Nanobody mutations against a bacterial plasmid stabilization protein

The target is a bacterial plasmid stabilization protein, or possibly one domain of it. The site spans its N-terminal strand, the two helices that follow and the short loop between them.

Target sequence: MNIRLLEPAQTELDGAIEWYASQAPGLGQAFLLETLKTLKLISQFPNAWHPLSPTLRRCRLNRFPYSIIYSADESDLLVIAVAHQHRKPQYWKNRVQAR

Starting nanobody (VHH): QVQLQESGGGLVQAGGSLRLSCAASGNTFGIYLTGWYRQAPGKERELVASIFRSPTPIYADSVKGRFTISRDNAKNTVYLQMNSLKPEDTAVYYCAALVFFTSSEEINIDDIGWYWGQGTQVTVSS

Numbering runs sequentially along each chain, without an antibody scheme. Nothing here has been measured: the structures and all effects on binding are model predictions.

At the start, the nanobody's CDR3 forms backbone hydrogen bonds with target M1 and I3 and reaches across to the helices, where CDR1 and CDR2 also make contact. Each variant is built on and compared with the baseline, meaning the best design up to that point. All mutations are in the nanobody.

S54→G is expected to leave affinity about where it is. This CDR2 serine hydrogen-bonds to target E18, whereas glycine makes no lasting contact. The bond appears to be worth little, perhaps because water can serve the glutamate equally well.

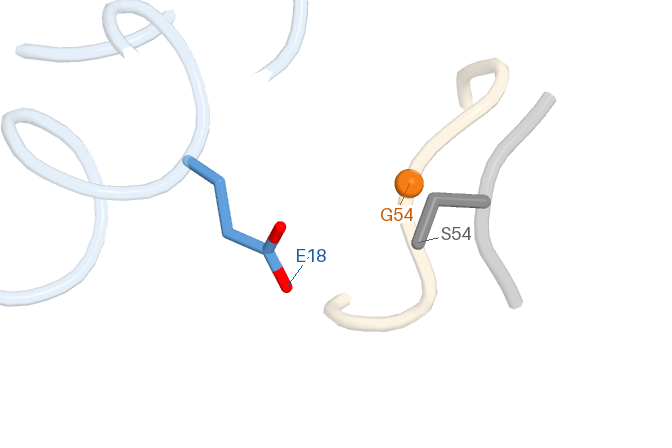
S54→G near target E18, with the old side chain in gray, the new one in orange and target residues in blue. The close-ups each come from a single predicted structure, whose polar contacts are dashed; a bond that most other predictions lack is treated as absent in the text.

With I112→M, the nanobody is expected to bind about as well as the baseline. Methionine keeps this CDR3 position's contact with target L36 and its backbone hydrogen bond to K40. Nanobody F52 and I109 also pick up target G28 and L39, respectively, to no clear benefit.

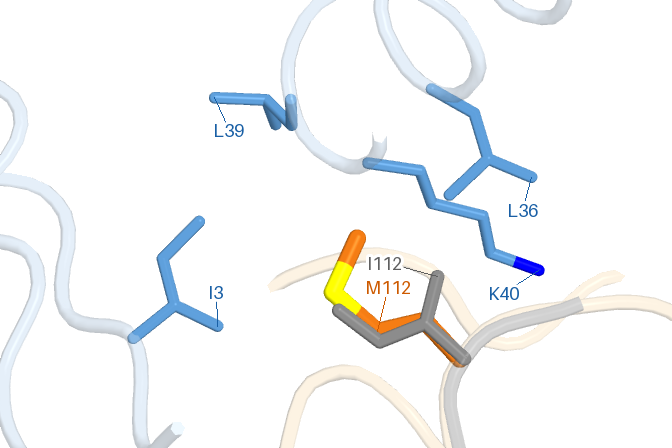
I112→M with target I3, L36, L39 and K40.

S54→L brings no appreciable change in predicted affinity. Leucine rests against target E18 instead of hydrogen-bonding to it. Since serine, glycine and leucine fare alike, position 54 seems to ask little of its side chain.

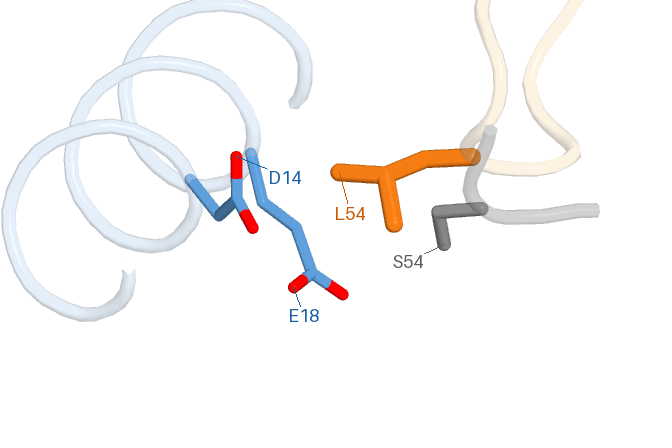
S54→L beside target D14 and E18.

For F100→Y, the expected affinity is essentially unchanged. The CDR3 phenylalanine lies in a mostly hydrophobic patch formed by target L13, L32, T35, L36 and L39. Tyrosine gives up T35 and L39 but gains a hydrogen bond to target D14, so the added polar contact may simply offset the lost packing.

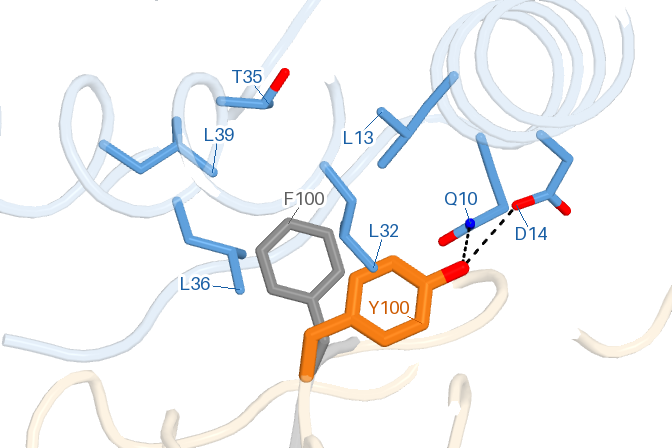
F100→Y among target Q10, L13, D14, L32, T35, L36 and L39.

F100→I is expected to be a comparable binder to the baseline. The smaller isoleucine retains only target L32 and L36, while neighboring nanobody F101 takes over the contact with L13. That compensation may be why the patch tolerates losing the aromatic ring.

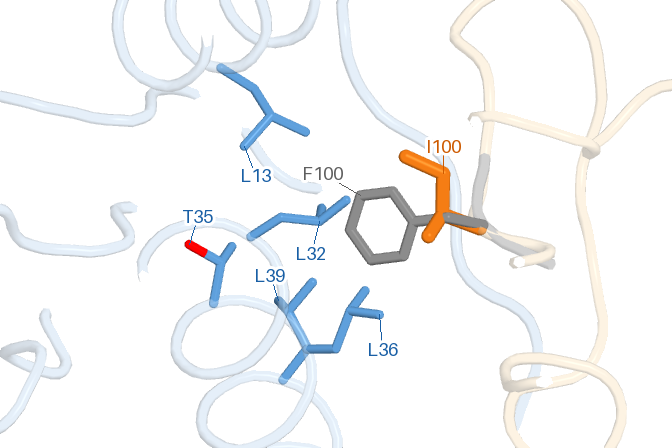
F100→I with target L13, L32, T35, L36 and L39.

Y32→R/F101→Y/I109→T is expected to be a much weaker binder. The model cannot place this variant reliably, so only the old contacts offer clues. In CDR1, Y32 hydrogen-bonds to target D14 and touches I17 and L32. In CDR3, F101 covers target I3, R4 and L5, and I109 sits among M1, I3, K40 and S43. Making all three more polar plausibly undermines the hydrophobic packing, though no single mutation can be blamed.

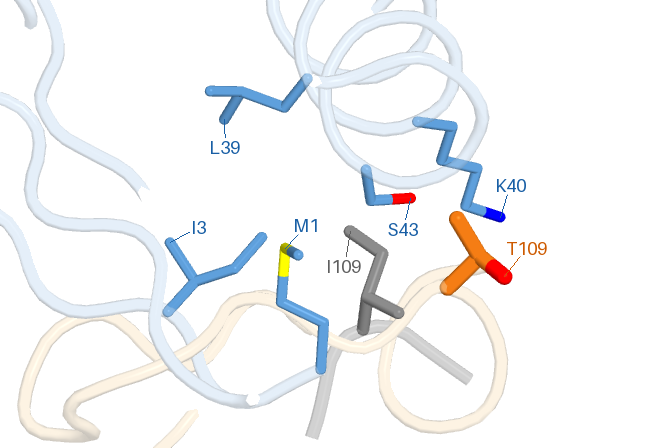
I109→T with target M1, I3, L39, K40 and S43, with the variant overlaid on the baseline's pose.

L98→F has little effect on expected affinity. Leucine at this CDR3 position touches target L32, and phenylalanine extends to target L33 and L36 as well. Covering more of the helix evidently does not guarantee a predicted gain.

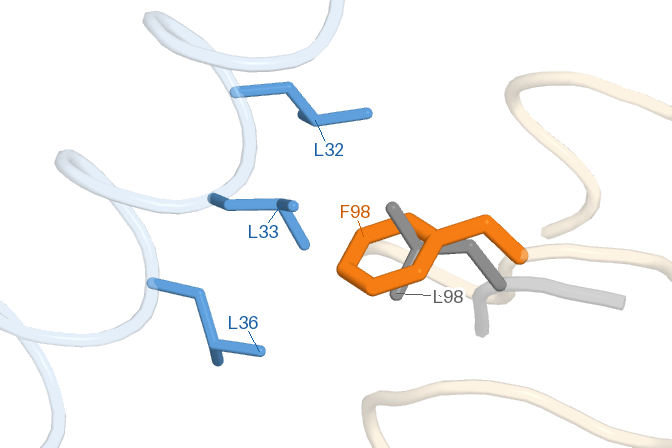
L98→F facing target L32, L33 and L36.

I58→D/E106→T/I112→M is expected to enhance affinity, and it becomes the baseline. In CDR2, I58 has no persistent contact, but aspartate meets target P25 and hydrogen-bonds to the backbone of G26. In CDR3, replacing E106 removes a negative charge close to target D76, and the threonine only grazes target I3 and R4. M112 stays on target L36 but lacks the backbone bond to K40. Because I112→M alone is neutral, the new loop bond and the relief of repulsion are the likelier causes, although this variant cannot separate them.

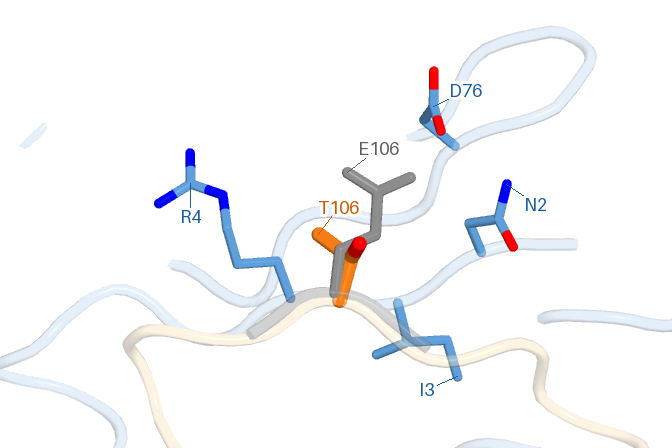
E106→T with target N2, I3, R4 and D76.

Y32→L/D58→N/F101→Y is expected to reduce affinity sharply. Leucine at nanobody position 32 keeps target L32 but loses I17 and the hydrogen bond to D14. Asparagine only brushes target P25 and G26, and Y101 holds target I3 and L5 but lets go of R4. Three parts of the interface thin out together, so the share of each is unknown.

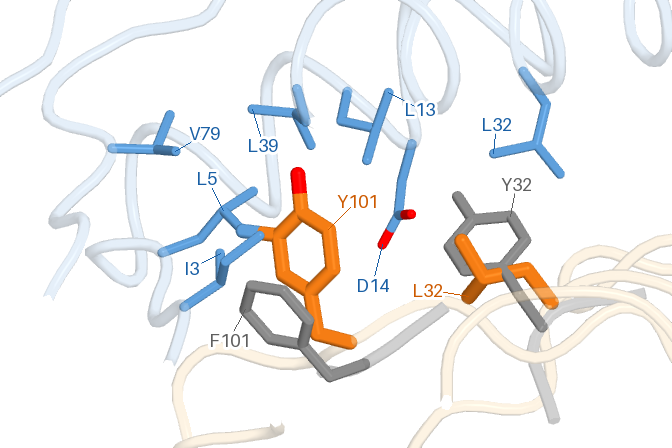
F101→Y and Y32→L with target I3, L5, L13, D14, L32, L39 and V79.

F100→E/N108→Y/G113→L is expected to be a far weaker binder, and it yields no trustworthy model of the complex. Glutamate would bring a charge into the leucine-rich target patch that accepts phenylalanine, tyrosine and isoleucine, which makes it a natural suspect. The other two CDR3 mutations add bulk where the baseline only skims the target, at M1 and N2 for position 108 and L36 for position 113, and could also contribute.

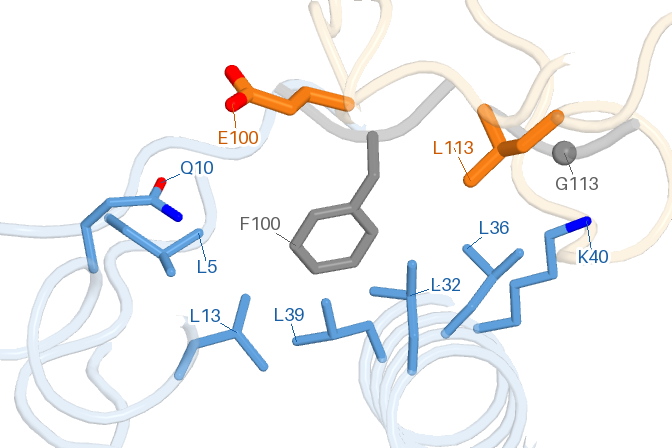
F100→E and G113→L with target L5, Q10, L13, L32, L36, L39 and K40, with the variant superimposed on the baseline's pose.

L98→V is expected to be a stronger binder and is carried forward. Valine touches target L32 and L33, just as leucine does in the outgoing baseline, so its own contacts do not explain the gain. The nanobody's L33, in CDR1, now reaches target L32, which suggests that a compact side chain lets its neighbors settle closer.

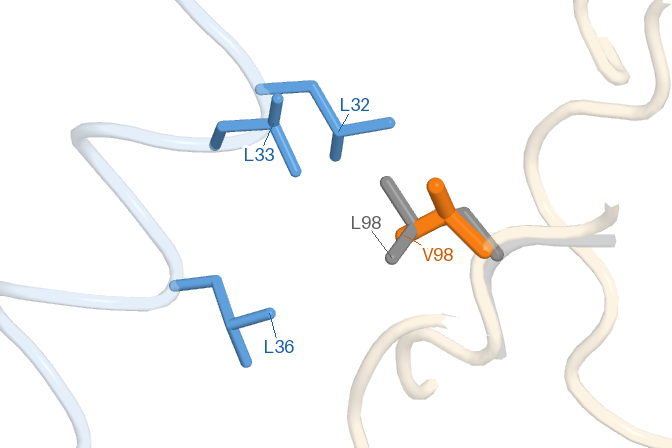
L98→V against target L32, L33 and L36.

For D58→A/V98→M/S103→D, a large drop in affinity is expected. Alanine loses target P25 and G26. Methionine extends to target L36, while aspartate at CDR3 position 103 loses target E7 and the backbone hydrogen bond to Q10, possibly through repulsion from E7. Nanobody S50 gains a bond to target Q29, but Y37 and W114 lose packing against the same helix. The damage cannot be assigned to one mutation.

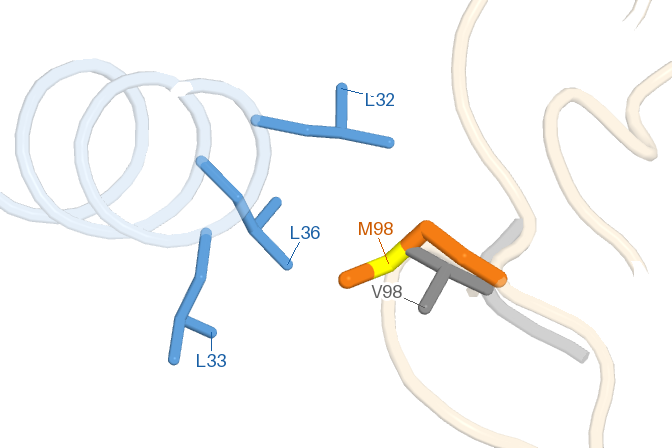
V98→M with target L32, L33 and L36.

D58→V is expected to reduce affinity. Valine still touches target P25, but its side chain cannot hydrogen-bond to the G26 backbone, and nanobody L33 also loses target L32. This single mutation supports a real role for the aspartate, probably as an acceptor for the loop's backbone amide.

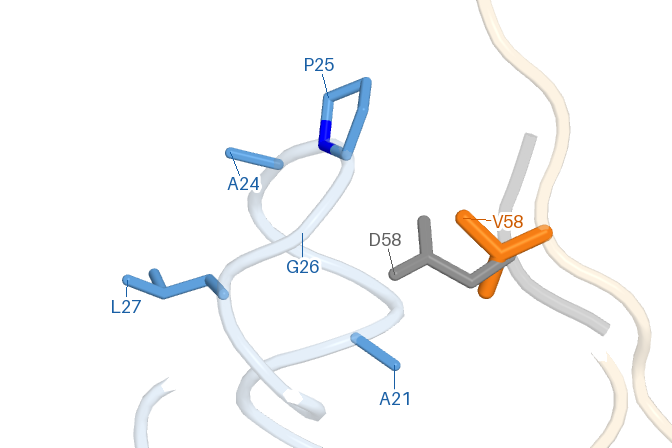
D58→V beside target A21, A24, P25, G26 and L27.

F52→W/T102→E/N108→R is expected to bind much more weakly. In CDR2, tryptophan keeps target I17, G28 and Q29 and adds L32, but nanobody L33 loses that same leucine and D58 loses its packing against target P25. The CDR3 residues at 102 and 108 make only glancing contacts before and after. The larger ring may crowd its neighbors, though the two new charges could matter as much.

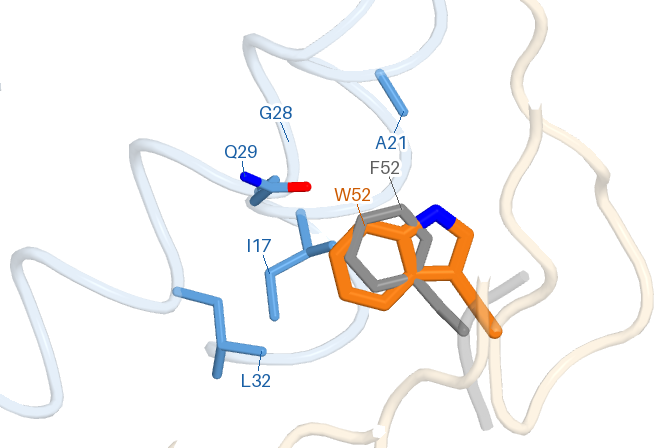
F52→W with target I17, A21, G28, Q29 and L32.

With S103→N, expected affinity stays about level. Serine touches target E7 and Q10 and forms a backbone hydrogen bond to Q10, whereas asparagine only grazes Q10. Those contacts appear dispensable, so their loss alone is unlikely to explain the result for the variant containing S103→D.

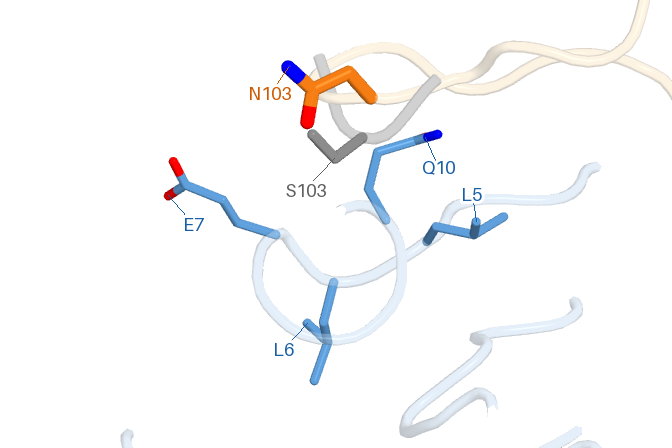
S103→N near target L5, L6, E7 and Q10.

F101→P is expected to enhance affinity greatly, making it the new baseline. Proline keeps target I3 and L5 while giving up R4 and L39. Around it, nanobody T102 gains a backbone-to-backbone hydrogen bond with target L5, and N108 gains a hydrogen bond to N2. M112 trades its backbone bond to target K40 for packing, and I109 loses L39. Proline restricts backbone rotation, so it may hold CDR3 in a shape that pairs better with the target's strand.

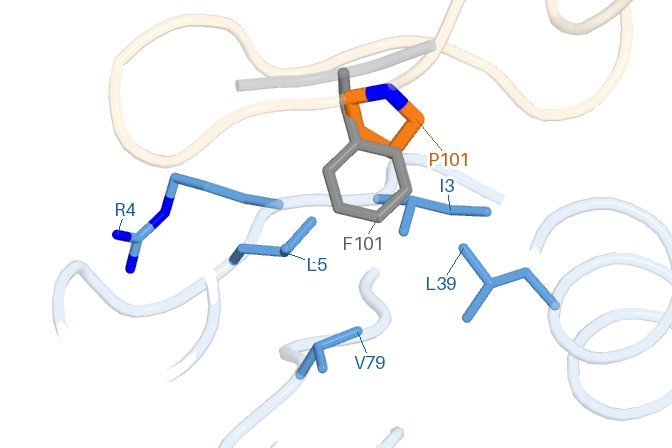
F101→P with target I3, R4, L5, L39 and V79.

T56→I/S103→A/W114→E is expected to bind about as well as the baseline, which stays in place. In CDR2, isoleucine makes fuller contact with target E18 than threonine does. Alanine keeps target E7 and the bond to Q10, which uses its backbone. Glutamate at CDR3 position 114 retains target L33 but loses Q29. Elsewhere, nanobody M112 regains its bond to target K40 and Y32 loses I17. These changes may be individually minor or may cancel.

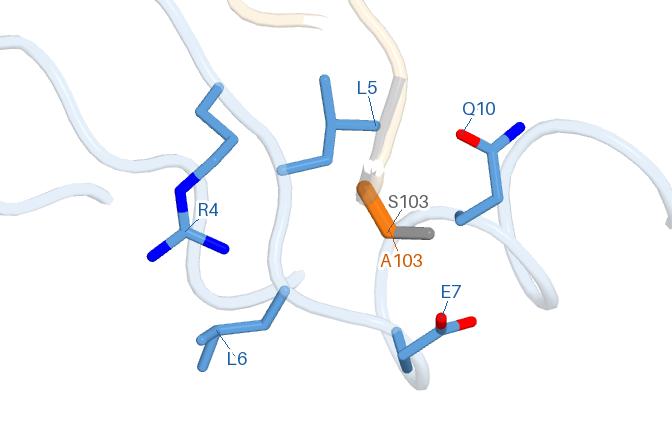
S103→A with target R4, L5, L6, E7 and Q10.

The best design overall carries I58→D/L98→V/F101→P/E106→T/I112→M. It is expected to be a much stronger binder than the starting nanobody, and its interface is modelled with confidence.

Final sequence: QVQLQESGGGLVQAGGSLRLSCAASGNTFGIYLTGWYRQAPGKERELVASIFRSPTPDYADSVKGRFTISRDNAKNTVYLQMNSLKPEDTAVYYCAAVVFPTSSETINIDDMGWYWGQGTQVTVSS

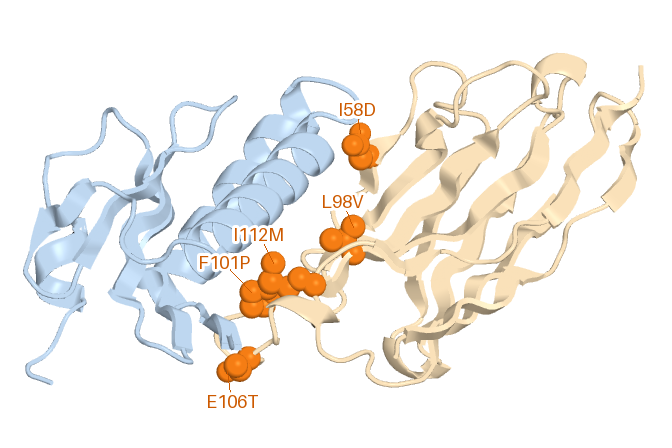
The whole final complex, with the target in pale blue, the nanobody in pale orange and the side chains that differ from the start as orange spheres.

Above all, the predictions favor a CDR3 that pairs with the target's N-terminal strand. Nanobody T102, I107 and I109 form backbone hydrogen bonds with target L5, I3 and M1, respectively, and proline is preferred to phenylalanine at 101. Along the helices, they favor nonpolar contact without excess bulk: compact valine at 98, an uncharged and largely hydrophobic residue at 100, and isoleucine or methionine at 112.

The best-supported polar side chain is nanobody D58, directed at the backbone of target G26. The final model also has nanobody Y32 hydrogen-bonding to target D14, R53 forming a salt bridge with it, and framework Y37 hydrogen-bonding to target Q29. Keeping these, along with F52 and I109, is prudent, though none is tested alone. Position 54 is permissive, and 103 accepts small neutral residues.

The predictions argue against a nonpolar residue at 58. More tentatively, because the evidence comes from combined mutations, they disfavor a charge at 100, tyrosine at 101, tryptophan at 52, and acidic residues at 103 and 106, near target E7 and D76.